A minibinder against a GFA family protein from Paracoccaceae

The surface our binder covers on this GFA family protein includes an exposed strand, an acidic stretch beside it, and a patch of hydrophobic side chains. The binder meets it with 69 residues, arranged as one strand and three helices.

Here is the target: MAQGVEGRCLCGAITIEVGIHRAETGACHCARCRRWSGVALNVFTAAPDQVTVTGEVAIYESEIAERAFCPRCGTSLWLQNPGEDYEFMVGIFDGAKDYPLISEIYIDRAFASCRFAGEHTRSTQADYEAKHPHIAEVD

And here is the starting binder: QELVVTISSEENAERRQLNAAVEQGTAKNLTPRQRAYLRRYERRRRLWRKSGAGKNSSSFFSRFYYQNQ

A model of the two together, with the target as the first chain:
């Protein structure tokens, strides 16, 4: 468990303080994550009661998720499914520089230039969606 | 159905409290703005739960560890 990291958007208008959390990341190569992140999603998880956000945040509310970004500079900040913890873009938190990547999902969808190095769990779309059968059917 | 809103730090904190109240069944005395937000939140929650994911389990990525052990 890690204690206390601070993130900020590129322009500095938004800062985020995250308390206790697991010092590890997971990555997602699905089309939604790729388009929103520009490469692949790479996030760490934190419970809502550990999160303090300062500044005005833009929220894209899609059918099953909220994706937060800075309305001034466009920095992607977090993804959150309803009732779930926050998934924070690891790259905006300098204190997270040594967090290991422990899992990649949708690895069969990964662009060749965006695949992460190292040894960790990798799951295909089929593996992941067997756990979440309705995600592919939501428009 | 899909939209972009800009919210203050105060409203962000308020939404965390409202979400918790919905999960606990204690939400009441809501303003019209809070009701509008919660209608969208509850619709997303219903769709997400229909998928079988996120039922008070651990983090998004910890489910992959459990599944692969």
């Amino acid at each position: 468990m890690a204690q206390g990291v601070e993130g900020r958007c590129l322009c500095g208008a938004i800062t985020i303080e995250v308390g206790i959390h697991r010092a590890e990341t997971g990555a997602c190569h699905c089309a939604r994550c790729r388009r929103w992140s520009g490469v692949a999603l790479n996030v760490f998880t934190a419970a809502p009661d550990q999160v303090t956000v300062t500044g005005e945040v833009a929220i894209y509310e899609s059918e099953i998720a909220e994706r937060a970004f800075c309305p001034r500079c466009g920095t992607s900040l977090w993804l959150q499914n309803p009732g779930e913890d926050y998934e924070f873009m690891v790259g905006i938190f300098d204190g997270a520089k040594d967090y290991p990547l422990i899992s990649e999902i949708y690895i069969d969808r990964a662009f060749a230039s965006c695949r992460f190095a190292g040894e960790h769990t990798r799951s295909t779309q089929a593996d992941y969606e067997a756990k979440h059968p309705h995600i592919a059917e939501v428009d | 159905q899909e939209l972009v809103v800009t919210i203050s730090s105060e409203e962000n904190a308020e939404r965390r409290q409202l979400n918790a109240a919905v999960e606990q069944g204690t939400a009441k005395n809501l303003t019209p703005r809070q009701r509008a937000y919660l209608r969208r939140y509850e619709r997303r929650r219903r769709l997400w739960r229909k998928s079988g994911a996120g039922k008070n389990s651990s983090s998004f990525f910890s489910r992959f560890y459990y599944q692969n052990q």

Every structure and binding effect we discuss is predicted, and none is measured. Each variant is made from the current lead, the best design so far, and compared with it.

Variant 1. We begin with glycine in place of Ser9, which grazes target Val53, Thr54 and Gly55 from the binder's first helix. Were the binder to take this on, the predicted result would be better binding. Gly9 forms a backbone hydrogen bond with target Gly55, probably because flexible glycine lets the strand pairing extend. This becomes the current lead.

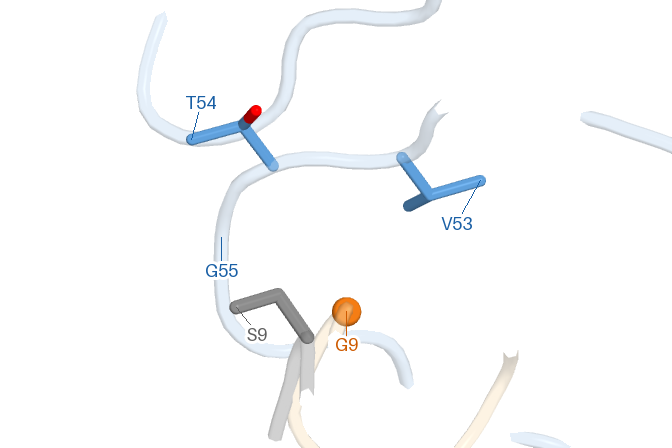
Glycine in place of Ser9 near target Val53, Thr54 and Gly55, with the old side chain gray, the new residue orange and the target blue. Here and below, any dashes link polar atoms that lie close in one sampled model; the text counts only contacts that most of the models share.

Variant 2. Next is glutamine in place of Trp48, which lies against target Ile64, Asn81, Pro82 and Glu84 from the second helix. According to the prediction, this variant binds much like the current lead. Glutamine hydrogen-bonds to the backbone of target Pro82, perhaps offsetting the lost packing.

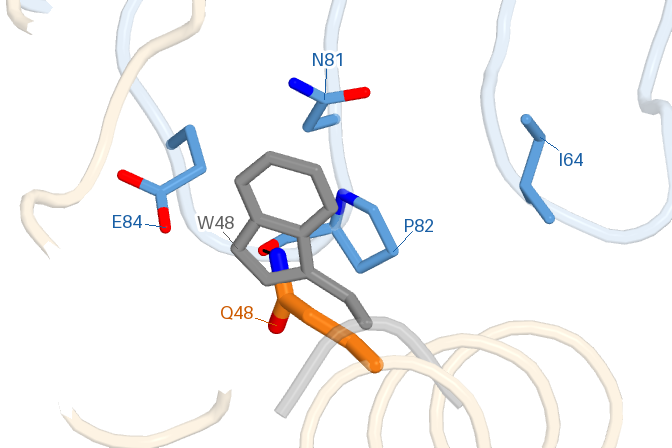
Glutamine in place of Trp48, with target Ile64, Asn81, Pro82 and Glu84.

Variant 3. Now take alanine in place of Gln24, a first-helix residue without lasting target contact. Predicted engagement is comparable to the current lead's. Alanine also stays clear of the target, presumably explaining why.

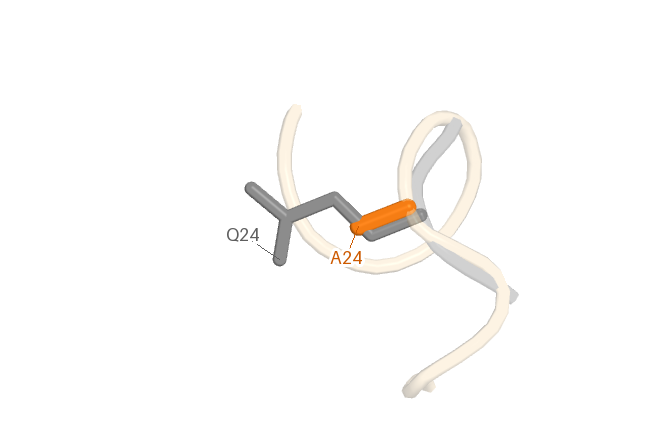
Alanine in place of Gln24, with no target residue close enough to draw.

Variant 4. Methionine goes in place of Ser59, a loop residue that brushes target Thr45, Asp85 and Glu87. The interaction is expected to be essentially unaffected. Methionine packs against target Cys28, Leu41 and Leu79; the contacts do not explain why this brings no gain.

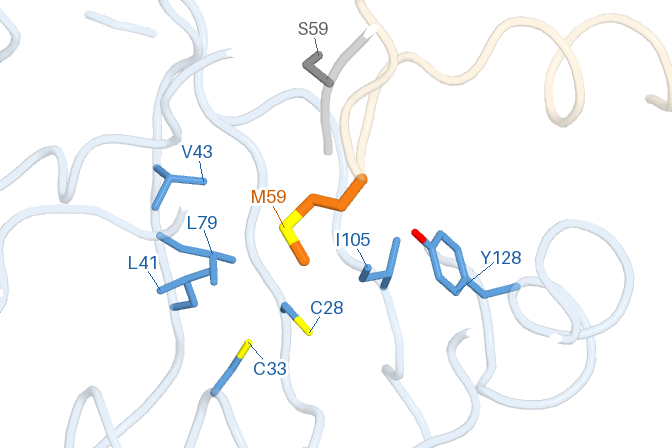
Methionine in place of Ser59, with target residues including Cys28, Leu41 and Leu79.

Variant 5. Consider asparagine in place of Ser8, which skims target Gly55 and Glu56 from the binder's strand. Were we to adopt it, predicted binding would fall sharply. Asparagine skims the same residues, but neighbouring binder Gly9 loses its backbone bond, suggesting that this junction is sensitive to local geometry.

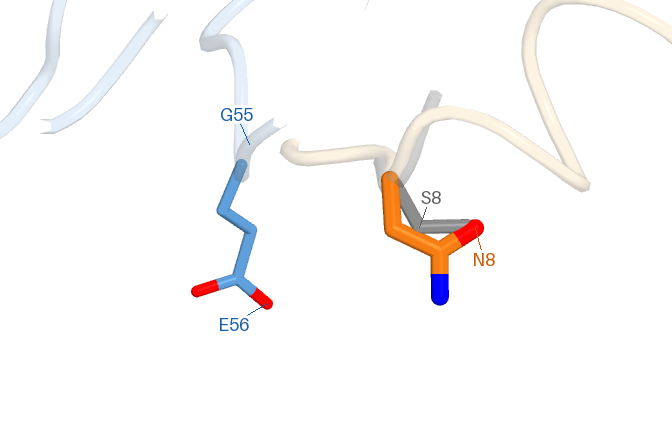
Asparagine in place of Ser8, beside target Gly55 and Glu56.

Variant 6. Here we have alanine in place of Val4, tyrosine in place of Asn12, lysine in place of Arg44 and tyrosine in place of Phe61. On the target, the valine covers Tyr60 and Phe69, the asparagine meets Trp78 and Tyr86, the arginine pairs with Glu61 and Glu66, and the phenylalanine touches Gly26. The prediction has this variant binding far worse. Lys44 lacks the salt bridge to target Glu66, Ala4 and Tyr61 give up packing, and backbone bonds at binder Leu3 and Gly9 disappear. Any of these losses may contribute.

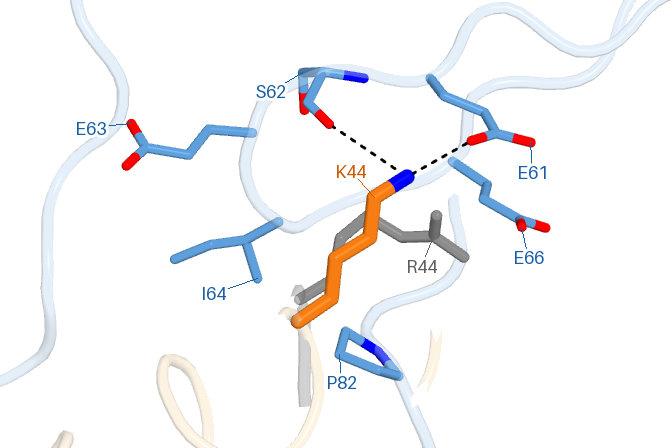
Lysine in place of Arg44, among target Glu61, Glu63, Ile64, Glu66 and Pro82.

Variant 7. We try tyrosine in place of Leu3, aspartate in place of Asn12, tyrosine in place of Arg44 and phenylalanine in place of Tyr66. The leucine and arginine both hold target Glu61, the asparagine meets target Trp78 and Tyr86, and Tyr66 has no regular partner. Predicted engagement is greatly reduced. No reliable bound arrangement emerges, so we cannot trace the cause.

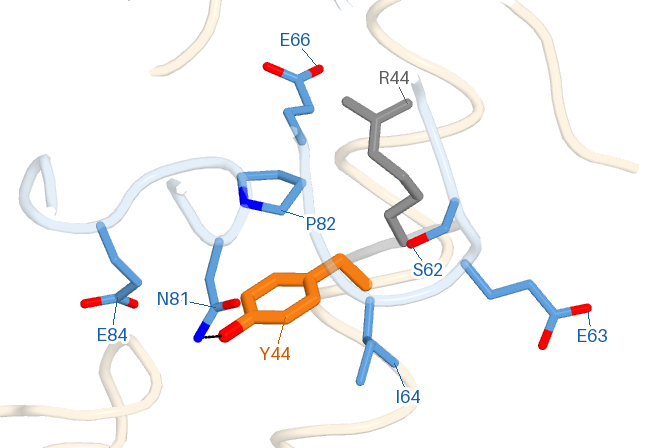
Tyrosine in place of Arg44, with target residues including Glu63, Ile64 and Glu66.

Variant 8. This combines valine in place of Ile7, lysine in place of Arg45, arginine in place of Phe61 and histidine in place of Tyr65. The originals touch target Ile59, Pro82 (lightly), Gly26 and Ile102, respectively. The modelled interaction is about as favourable as before. The binder shifts and Arg61 finds no lasting contact, but His65 bonds to target Glu24 and binder Arg63 pairs with target Glu87, possibly compensating.

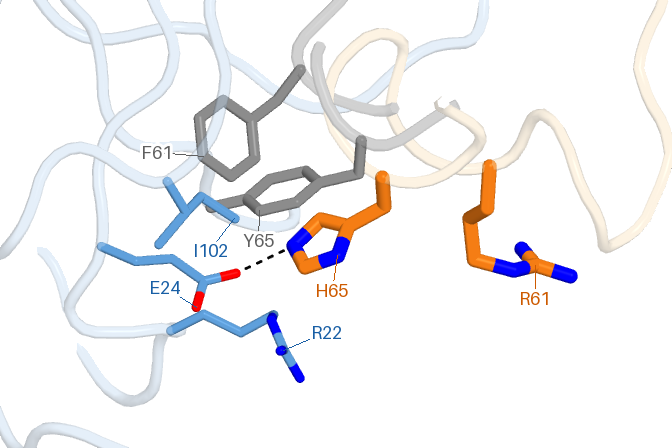
Arginine in place of Phe61 and histidine in place of Tyr65, near target Arg22, Glu24 and Ile102.

Variant 9. Now come aspartate in place of Glu2, valine in place of Thr6, glutamine in place of Arg16 and arginine in place of Leu47. On the target, the glutamate bonds to Tyr60, the threonine touches Glu56, the arginine engages Glu66 and Gln80, and the leucine rests on Ile64. Were the binder to take these on, predicted binding would improve. Val6 adds packing against target Ala58 and Pro71, Gln16 hydrogen-bonds to target Gln80 and Tyr86, and Arg47 reaches target Glu63. Valine's preference for strands may help, though no replacement is isolated. All are carried forward as the current lead.

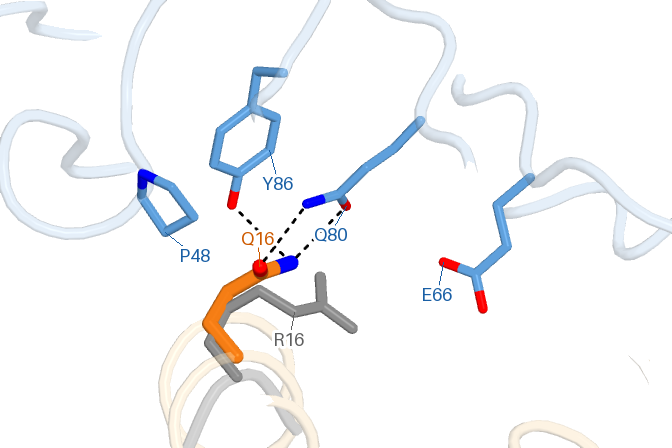
Glutamine in place of Arg16, with target Pro48, Glu66, Gln80 and Tyr86.

Variant 10. Take isoleucine in place of Arg15, arginine in place of Ser58, glutamine in place of Ser62 and leucine in place of Arg63. Arg15 forms a salt bridge with target Glu61; the others make glancing contact at most. According to the prediction, binding is far worse. Arg58 pairs with target Glu84, but the binder shifts, and Ile15 cannot balance the charge of target Glu61, one plausible cost.

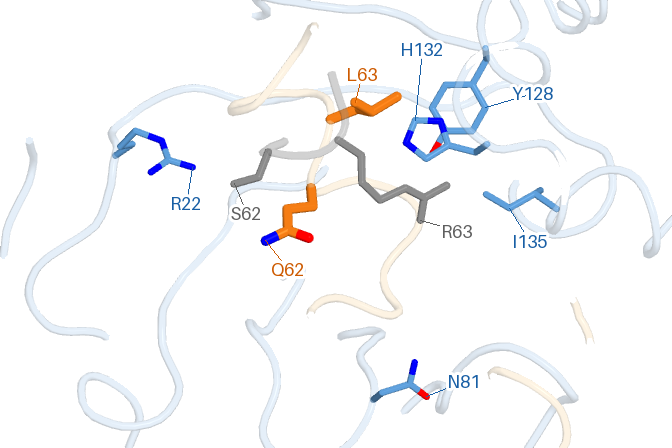
Leucine in place of Arg63 and glutamine in place of Ser62, with target residues including Tyr128 and His132.

Variant 11. Next are proline in place of Gly9, phenylalanine in place of Tyr41, glutamate in place of Arg44 and tyrosine in place of Ser59. The originals bond to target Gly55, Gly83, the Glu61 and Glu66 pair, and Glu84, respectively. Computed engagement drops steeply. Those bonds vanish as the binder moves. Proline has no backbone hydrogen to donate, and glutamate brings negative charge toward acids, so both are suspects.

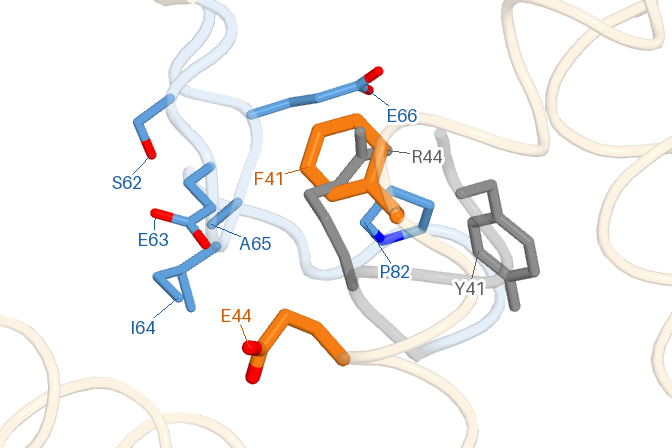
Glutamate in place of Arg44 and phenylalanine in place of Tyr41, near target Glu63, Ile64, Glu66 and Pro82.

Variant 12. Valine goes in place of Asn12, which leans on target Trp78 and hydrogen-bonds to target Tyr86. The interaction is predicted to be little affected. Valine packs against target Val53 and Trp78, apparently an even trade of polar for hydrophobic contact.

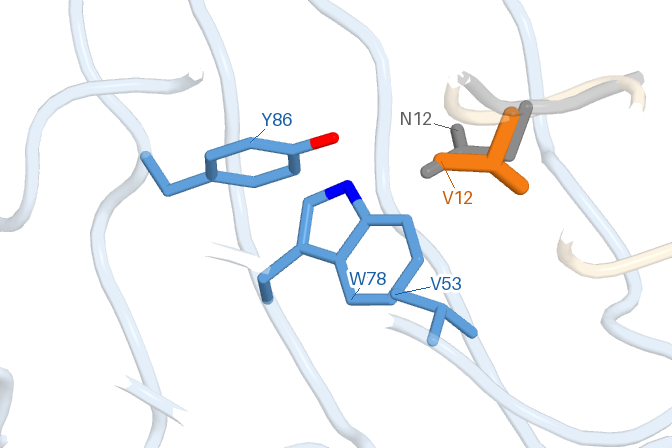
Valine in place of Asn12, with target Val53, Trp78 and Tyr86.

Variant 13. Consider alanine in place of Ser51, whose backbone bonds to target His134 from the second helix. Were we to adopt it, predicted binding would hardly change. Alanine bonds to target Ile135 instead, suggesting that backbone contact here needs no hydroxyl.

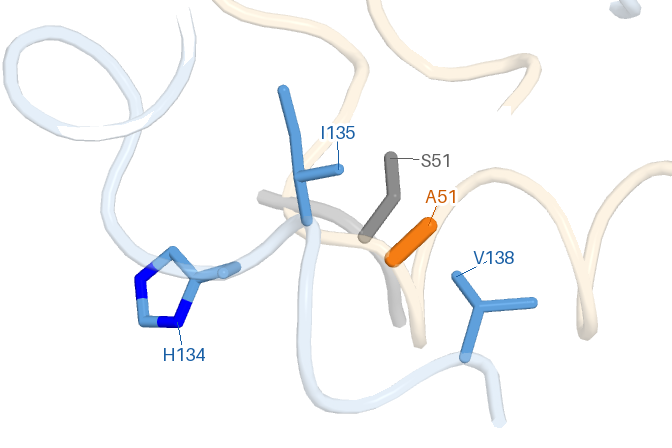
Alanine in place of Ser51, beside target His134, Ile135 and Val138.

Variant 14. We try tyrosine in place of Ile7, aspartate in place of Ser51, phenylalanine in place of Ser58 and aspartate in place of Phe60. The first three touch target Ile59, His134 and, faintly, Glu84, while Phe60 covers target Gly26, Cys28, Val43 and Ile105. This variant is predicted to bind far worse. The binder shifts, and of the new residues only Tyr7 holds contact. Putting a charge at the hydrophobic patch is a likely contributor.

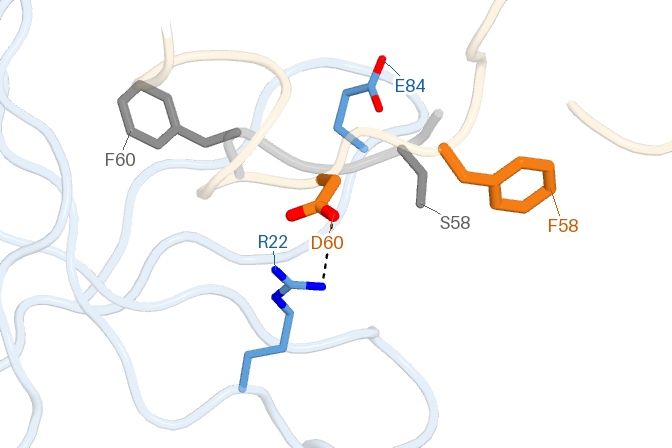
Aspartate in place of Phe60 and phenylalanine in place of Ser58, with target Arg22 and Glu84.

Variant 15. Valine in place of Ile7 now comes alone; the isoleucine pairs with the backbone of target Val57 and rests on target Ile59. Predicted engagement is comparable to the current lead's. Despite a shift, valine keeps these contacts, probably because it is similarly branched and nonpolar.

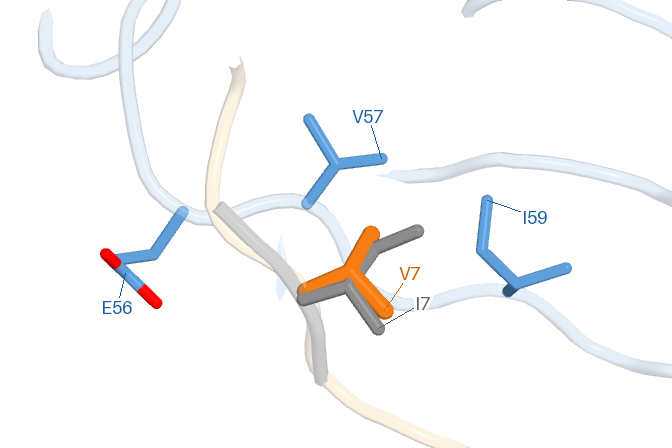
Valine in place of Ile7, along target Glu56, Val57 and Ile59.

Variant 16. Phenylalanine goes in place of Tyr66, a third-helix residue with no consistent target partner. The interaction is expected to stay about the same. The new ring only grazes target Ile135, so this position seems peripheral.

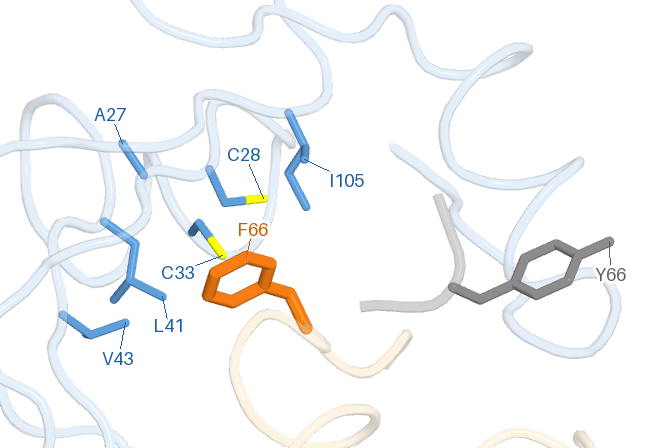
Phenylalanine in place of Tyr66, with target residues including Cys28, Val43 and Ile105.

Variant 17. Here are valine in place of Leu3, aspartate in place of Gly9, threonine in place of Ser58 and glutamate in place of Phe61. On the target, the first two bond to the backbone at Glu61 and Gly55, the serine brushes Glu84, and the phenylalanine covers Gly26 and Val43. Were the binder to take these on, predicted binding would weaken. The binder shifts, and its new glutamate pairs with target Lys131. That may not repay the lost aromatic packing and the lost backbone pairing at binder position 9.

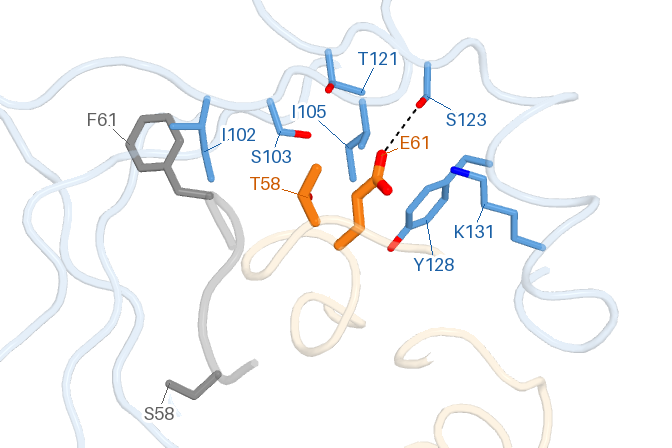
Glutamate in place of Phe61 and threonine in place of Ser58, near target Ser103, Thr121, Tyr128 and Lys131.

Variant 18. Take asparagine in place of Phe61, which lies on target Gly26 and Val43 from the third helix. According to the prediction, binding is far worse, and no dependable arrangement emerges. The ring probably helps seat this helix. Arginine was tolerated here in variant 8, but on an earlier lead and alongside replacements that may have compensated.

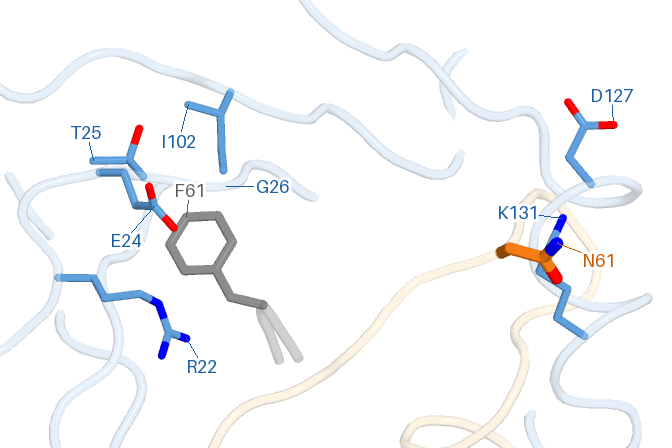
Asparagine in place of Phe61, overlaid on the earlier complex near target Glu24, Gly26 and Ile102.

The best design overall is therefore variant 9, which inherits Gly9 and adds Asp2, Val6, Gln16 and Arg47. It is predicted to bind far better than the start, with a confidently modelled interface.

Its sequence is: QDLVVVISGEENAERQQLNAAVEQGTAKNLTPRQRAYLRRYERRRRRWRKSGAGKNSSSFFSRFYYQNQ

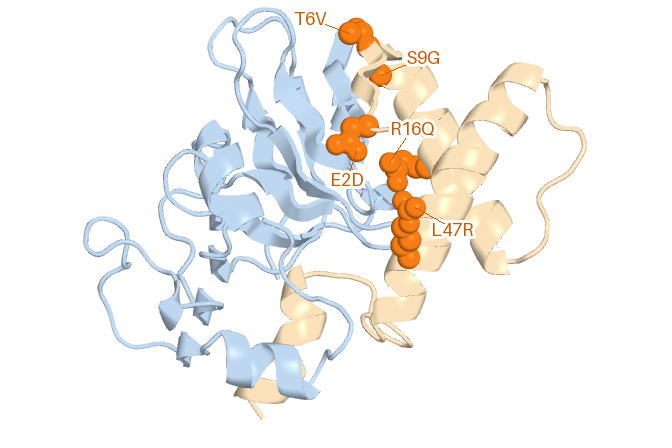
The final complex, with the target pale blue, the binder pale orange and side chains that differ from the start as orange spheres.

So what does this target want? The predictions favour a binder strand whose backbone pairs with target Val57, Ile59 and Glu61, with nonpolar side chains at binder positions 3 to 7 and glycine at 9 extending the pairing to target Gly55. They favour positive charge facing target Glu61 and Glu66, supplied by binder Arg15, Arg40 and Arg44, although no arginine is tested alone. And they favour phenylalanines at binder positions 60 and 61, over the hydrophobic patch around target Gly26 and Val43.

There is room to vary binder positions 7, 12, 24, 48, 51, 59 and 66, where the single replacements tried leave predicted binding about level, even when they add contacts. The predictions argue against asparagine at binder position 8 or 61 and, less directly, against proline or aspartate at 9, removing the arginines at 15 and 44, or putting acids where the two phenylalanines sit.